# Design review: a helical minibinder against HypC

The binder covers a largely hydrophobic surface of strands and loops on the bacterial hydrogenase maturation factor HypC. The patch includes phenylalanines, aliphatic side chains and a histidine, with acidic residues alongside.

Target sequence: MCLAIPGRVLSTVGDDPLTRVARVDFGGIVKEINLAFTPEAEIGDYVLVHVGFAITVIDEAEAARVFEHLERIGEIEAELESGPAS

The binder has 70 residues in three helices, and starts as: SPDEELEMILRLIKKSKIAKRVLANFRRVLKLAKAALKAAAEKGGMSDERIAMKRAMKRRAKIMIRVLNN

The predicted pose of the binder on its target:
Amino acid sequence: MCLAIPGRVLSTVGDDPLTRVARVDFGGIVKEINLAFTPEAEIGDYVLVHVGFAITVIDEAEAARVFEHLERIGEIEAELESGPAS
Amino acid sequence: SPDEELEMILRLIKKSKIAKRVLANFRRVLKLAKAALKAAAEKGGMSDERIAMKRAMKRRAKIMIRVLNN
Repeated sequence: MCLAIPGRVLSTVGDDPLTRVARVDFGGIVKEINLAFTPEAEIGDYVLVHVGFAITVIDEAEAARVFEHLERIGEIEAELESGPAS
Repeated sequence: SPDEELEMILRLIKKSKIAKRVLANFRRVLKLAKAALKAAAEKGGMSDERIAMKRAMKRRAKIMIRVLNN
């Protein structure tokens, strides 16, 4: 289970703070992501995405550290869930 | 659940150096969503679907602020 997925902003559309969206590249898969929570997001930025919303803009160094922590949580949850189950 | 996932992500962000910036952004969205819903209640002109989206944004913002403040 992936809690949040980092992606790179390819383009943005709209100037209304609540409906502004981006097309975000997740390693070759492009999805439309709402930017309301990340007003500072620009083309080329990396964003952490959860359920269709960018939660925060991160730089490359911050992305690496945040992503590393998210992987650790994912491993912990997978270990707990897989222990008694198939 | 999406809410549980969001809370876990936010607990990580809370420990990071970006927490204050992220909290400020969430508070901004809460303010804007409240204002949009108030304007719609007073003047109308927003579809039920758009109202539901703004309410969802408000709910998410409240959860996120709560987790980051505690």

Structures and outcomes alike come from computation, not from experiment.

## Isoleucine 9 to threonine

The predicted interaction of the isoleucine 9 to threonine mutant loses a great deal of strength against the starting design. Ile9, in binder helix 1, rests against target Leu3, Ala4, His50 and Ile55. The mutant cannot be placed reliably, so its contacts are unknown, but threonine is probably too small and polar for this site.

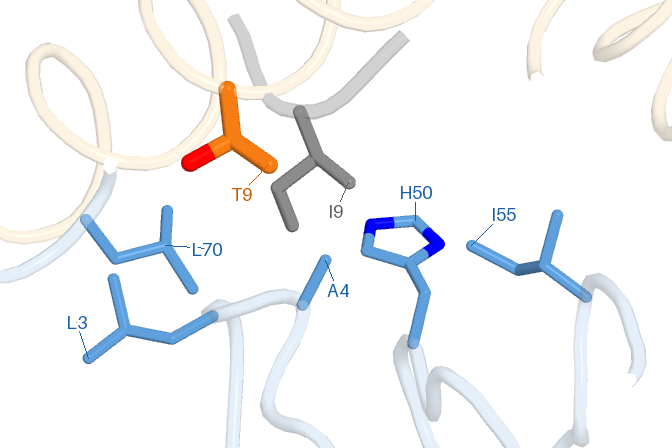
Isoleucine 9 to threonine, with the old side chain gray, the new one orange, and target Leu3, Ala4, His50 and Ile55 blue. In every panel, a dashed line is a polar contact in that particular model; a bond that most other predictions lack is treated as absent in the text.

## Asparagine 25 to threonine

In modelled binding, the asparagine 25 to threonine mutant falls far short of the starting design. Asn25, in binder helix 2, touches target Pro39 and hydrogen-bonds to target Glu40. No dependable arrangement emerges for the mutant; a shorter, branched side chain may be unable to reproduce the amide's bond.

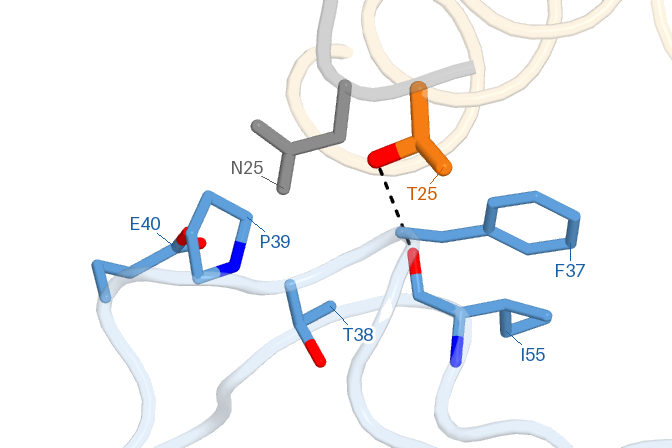
Asparagine 25 to threonine, beside target Phe37, Pro39 and Glu40.

## Isoleucine 18 to tyrosine

Changing isoleucine 18 to tyrosine is expected to boost affinity over the starting design. Ile18, in binder helix 2, contacts target Thr56. Tyrosine instead lies against target Ile58 and Glu62, hydrogen-bonding to Glu62 and the backbone of Asp59, while binder Lys17 gains a salt bridge to that aspartate.

A long ring with a polar tip seems to suit this acidic edge, even though binder Arg21 loses its bond to the target Val57 backbone. The edit is carried forward.

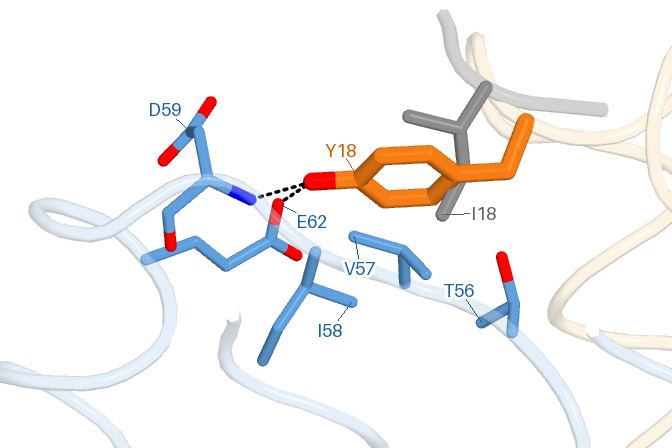
Isoleucine 18 to tyrosine, with target Thr56, Ile58, Asp59 and Glu62.

## Glutamate 5 to lysine

The computed interaction of the glutamate 5 to lysine mutant is far weaker than that of the best design so far. Glu5, in binder helix 1, leans on target His50 and hydrogen-bonds to it. Lysine only grazes the histidine, and binder Arg60 also loses its bond to that side chain. Reversing the charge probably upsets a shared polar network.

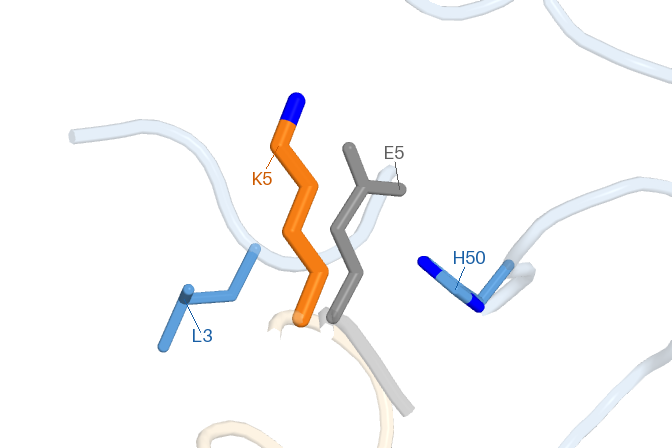
Glutamate 5 to lysine, near target Leu3 and His50.

## Methionine 8 to leucine

The methionine 8 to leucine mutant parallels the best design so far in predicted binding. Met8, in binder helix 1, has no lasting contact with the target here. Leucine reaches target Leu3, and binder Leu12 meets target Leu70, but these additions apparently count for little. Methionine stays.

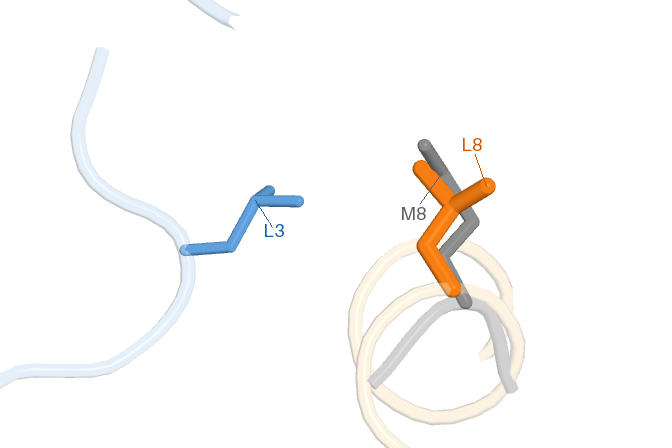
Methionine 8 to leucine beside target Leu3, with the old binder overlaid on the new pose.

## Methionine 8 to valine

Changing methionine 8 to valine is predicted to leave affinity about level with the best design so far. Neither side chain engages the target consistently. Together with the leucine result, this suggests a peripheral position that tolerates several hydrophobic shapes. The edit is not kept.

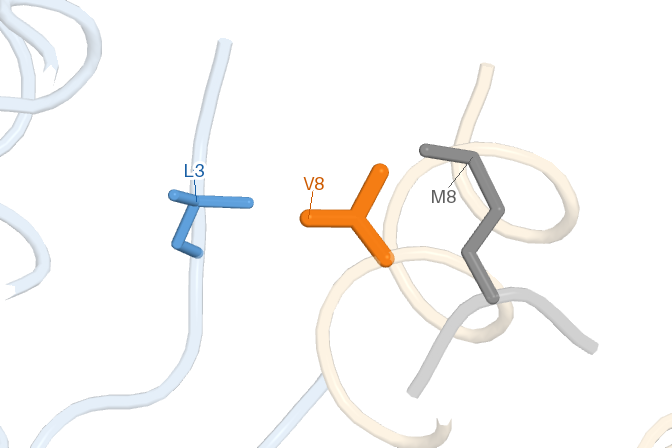
Methionine 8 to valine, with target Leu3.

## Phenylalanine 26 to methionine

The modelled interaction of the phenylalanine 26 to methionine mutant roughly keeps the strength of the best design so far. Phe26, in binder helix 2, sits against target Phe37 and Ile55. Methionine retains only Phe37, while binder Ile9 picks up target Ile55. The aromatic ring appears dispensable, though this edit is not adopted.

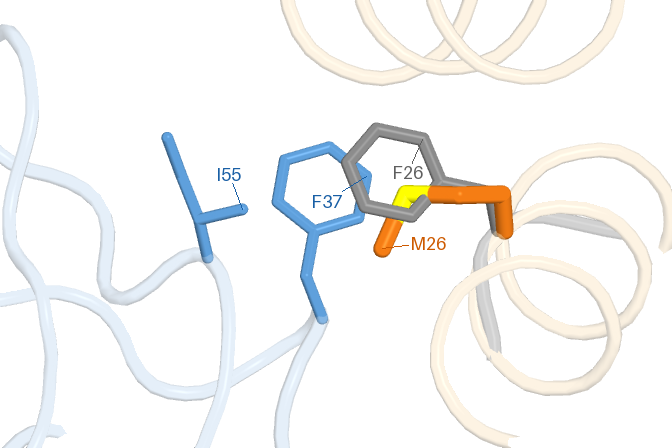
Phenylalanine 26 to methionine, beside target Phe37 and Ile55.

## Leucine 12 to arginine

In computed binding, the leucine 12 to arginine mutant outperforms the best design so far. Leu12, in binder helix 1, touches target His69, Leu70 and Ile73 in the starting design, but with binder Tyr18 present neither leucine nor arginine holds a steady contact.

The contacts therefore do not explain the gain, although a positive charge might suit an acidic target. Arg12 is carried forward with Tyr18.

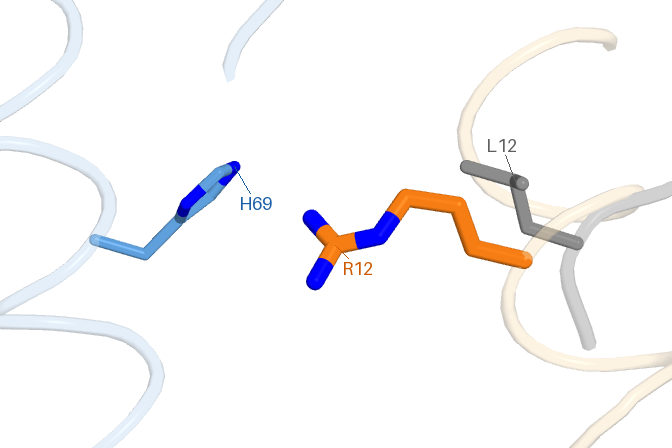
Leucine 12 to arginine, with target His69.

## Arginine 60 to valine

Changing arginine 60 to valine is expected to reduce affinity sharply from the best design so far. Arg60, in binder helix 3, lies against target Phe37 and Phe53 and hydrogen-bonds to both the backbone and side chain of His50. Valine keeps only Phe37, and binder Glu5 also lets go of the histidine. Binder Leu6 now touches it, but that nonpolar contact seems a poor substitute.

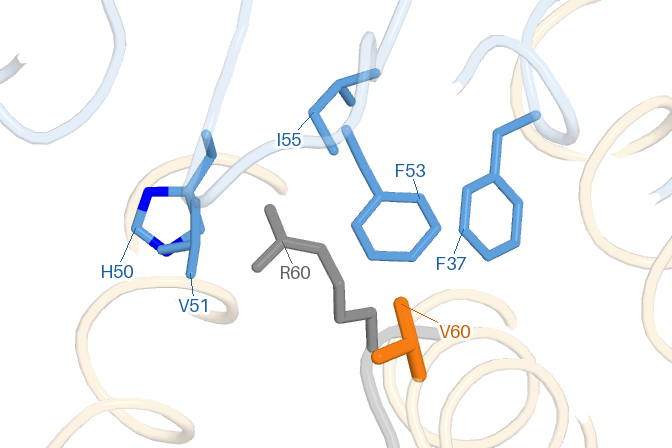
Arginine 60 to valine, among target Phe37, His50 and Phe53.

## Glutamate 5 to phenylalanine

The predicted interaction of the glutamate 5 to phenylalanine mutant loses considerable strength against the best design so far. The ring settles on target Leu3, giving up glutamate's hydrogen bond to target His50, and binder Met57 parts from target Ala36. Neither phenylalanine nor lysine offers glutamate's hydrogen-bond acceptors, which may explain why both fare far worse.

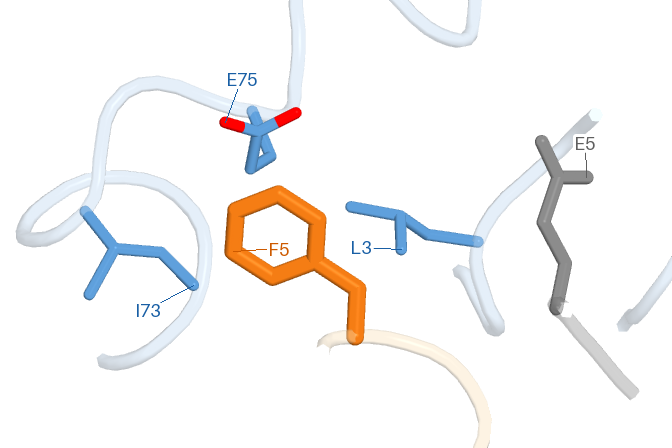
Glutamate 5 to phenylalanine near target Leu3, Ile73 and Glu75, with the old binder overlaid on the new pose.

## Isoleucine 13 to tyrosine

The isoleucine 13 to tyrosine mutant underperforms the best design so far in modelled binding. Ile13, in binder helix 1, contacts target Ile55. Tyrosine trades this for target Leu48 and Glu62, hydrogen-bonding to the latter. The new bond may not repay the cost of fitting a bulky ring here, and isoleucine stays.

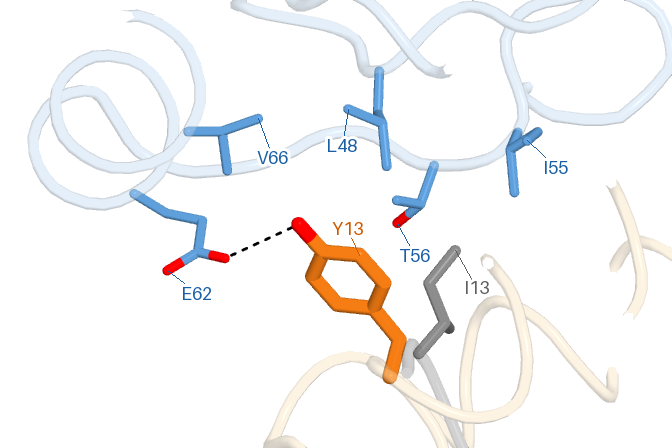
Isoleucine 13 to tyrosine, with target Leu48, Ile55 and Glu62.

## Arginine 60 to phenylalanine

Changing arginine 60 to phenylalanine is predicted to drop affinity far below the best design so far. The ring preserves arginine's packing with target Phe37 and Phe53 but loses its bonds to His50, and binder Glu5 again disengages from that histidine. Since valine fares similarly, the polar end of arginine is probably what both lack.

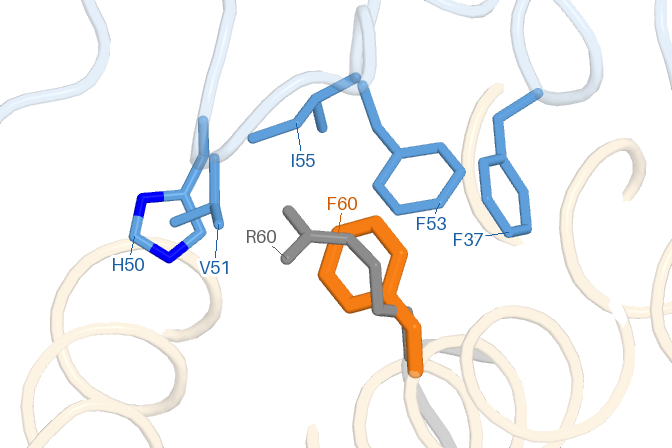
Arginine 60 to phenylalanine, among target Phe37, His50 and Phe53.

## Isoleucine 9 to alanine

The isoleucine 9 to alanine mutant makes a much weaker computed interaction than the best design so far. Alanine keeps none of isoleucine's contacts with target Leu3, Ala4 and His50. The binder shifts, separating its Glu5 from target His50 and its Met53 from target Phe53. As with threonine, the likely problem is too little hydrophobic bulk to seat helix 1.

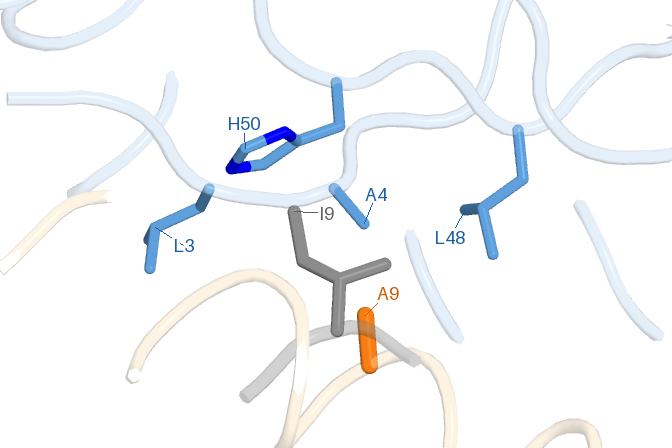
Isoleucine 9 to alanine, beside target Leu3, Ala4 and His50.

## Phenylalanine 26 to alanine

In predicted binding, the phenylalanine 26 to alanine mutant surpasses the best design so far. Where the ring presses on target Phe37 and Ile55, alanine only brushes Phe37. However, binder Ala61 and Met64 now reach target Phe37, and binder Ile9 replaces Ile13 against target Ile55.

Removing bulk may let helix 3 close onto the target's ring, a benefit the larger methionine would not offer. The edit is carried forward.

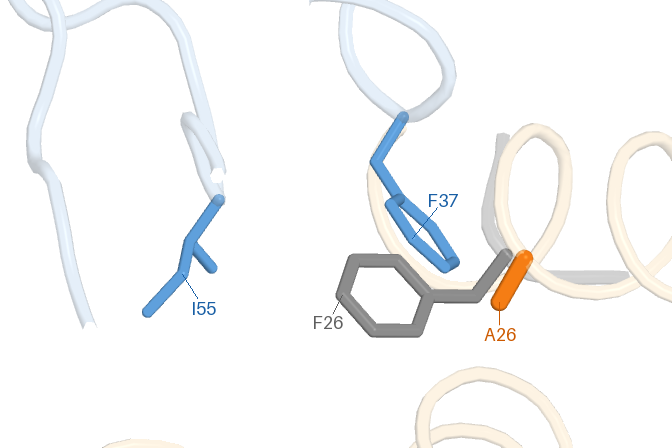
Phenylalanine 26 to alanine, with target Phe37 and Ile55.

## Methionine 57 to leucine

Changing methionine 57 to leucine is not expected to alter affinity appreciably from the best design so far. In binder helix 3, both side chains contact target Leu18 and Phe53, with leucine exchanging Ala36 for Phe37. Binder Met64 loses target Ile55. The hydrophobic coverage seems comparable, and methionine stays.

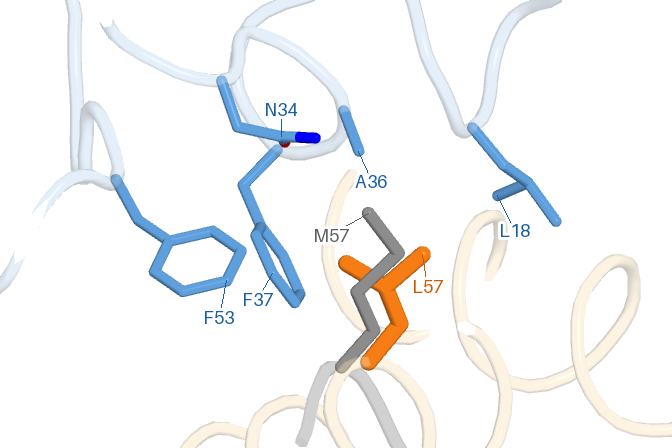
Methionine 57 to leucine, among target Leu18, Ala36, Phe37 and Phe53.

## Glutamate 49 to arginine

The modelled interaction of the glutamate 49 to arginine mutant is about as strong as that of the best design so far. Neither residue at this binder helix 3 position maintains a target contact, which probably explains why charge reversal is tolerated. Binder Met64 again loses target Ile55 without evident cost. The edit is not kept.

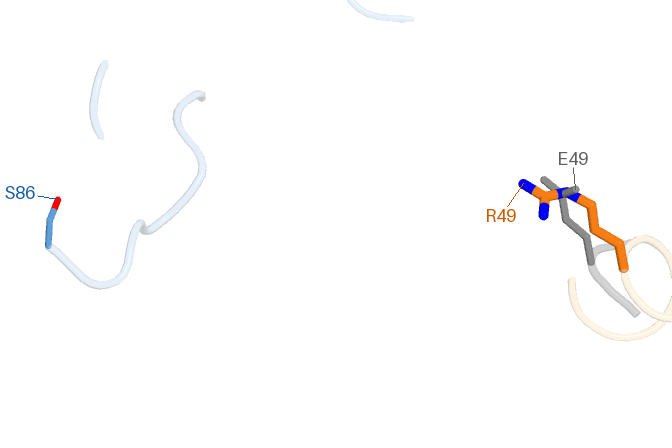
Glutamate 49 to arginine, with target Ser86.

## Leucine 12 to arginine, isoleucine 18 to tyrosine and phenylalanine 26 to alanine together

The best design overall carries these three edits. It ranks far above the start in predicted binding, and its interface is modelled with confidence.

Final sequence: SPDEELEMILRRIKKSKYAKRVLANARRVLKLAKAALKAAAEKGGMSDERIAMKRAMKRRAKIMIRVLNN

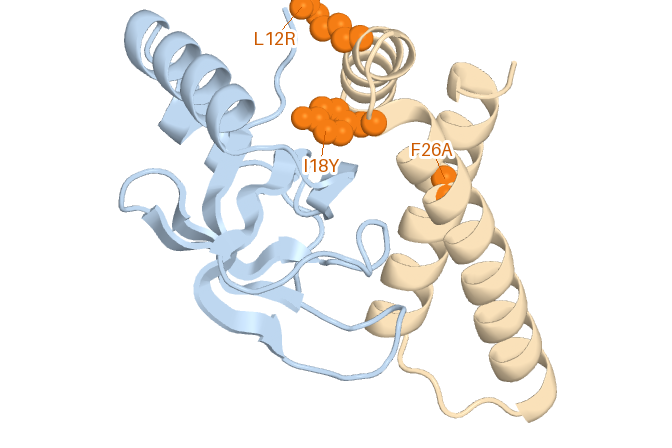
The whole final complex, with the target pale blue, the binder pale orange and the side chains that differ from the start as orange spheres.

## What HypC wants from a binder

The predictions favor a binder that surrounds target His50 with Glu5 and Arg60 as hydrogen-bond partners and Ile9 as a bulky hydrophobic support. They also favor binder Asn25, which in the final model bonds to target Glu40 and the Phe37 backbone. Every replacement tried at these four positions carries a large predicted penalty.

Elsewhere on the binder, the models prefer tyrosine at 18, reaching toward target Asp59, and a small side chain at 26, leaving room around target Phe37. Arginine is favored at 12 for reasons the contacts do not reveal. Positions 8 and 57 accept the other hydrophobic residues tried, and 49 accepts either charge.

The predictions argue against shrinking binder Ile9, replacing Asn25 with threonine, putting tyrosine at 13, reversing the charge at 5, or trading the polar bonds to target His50 for hydrophobic packing alone.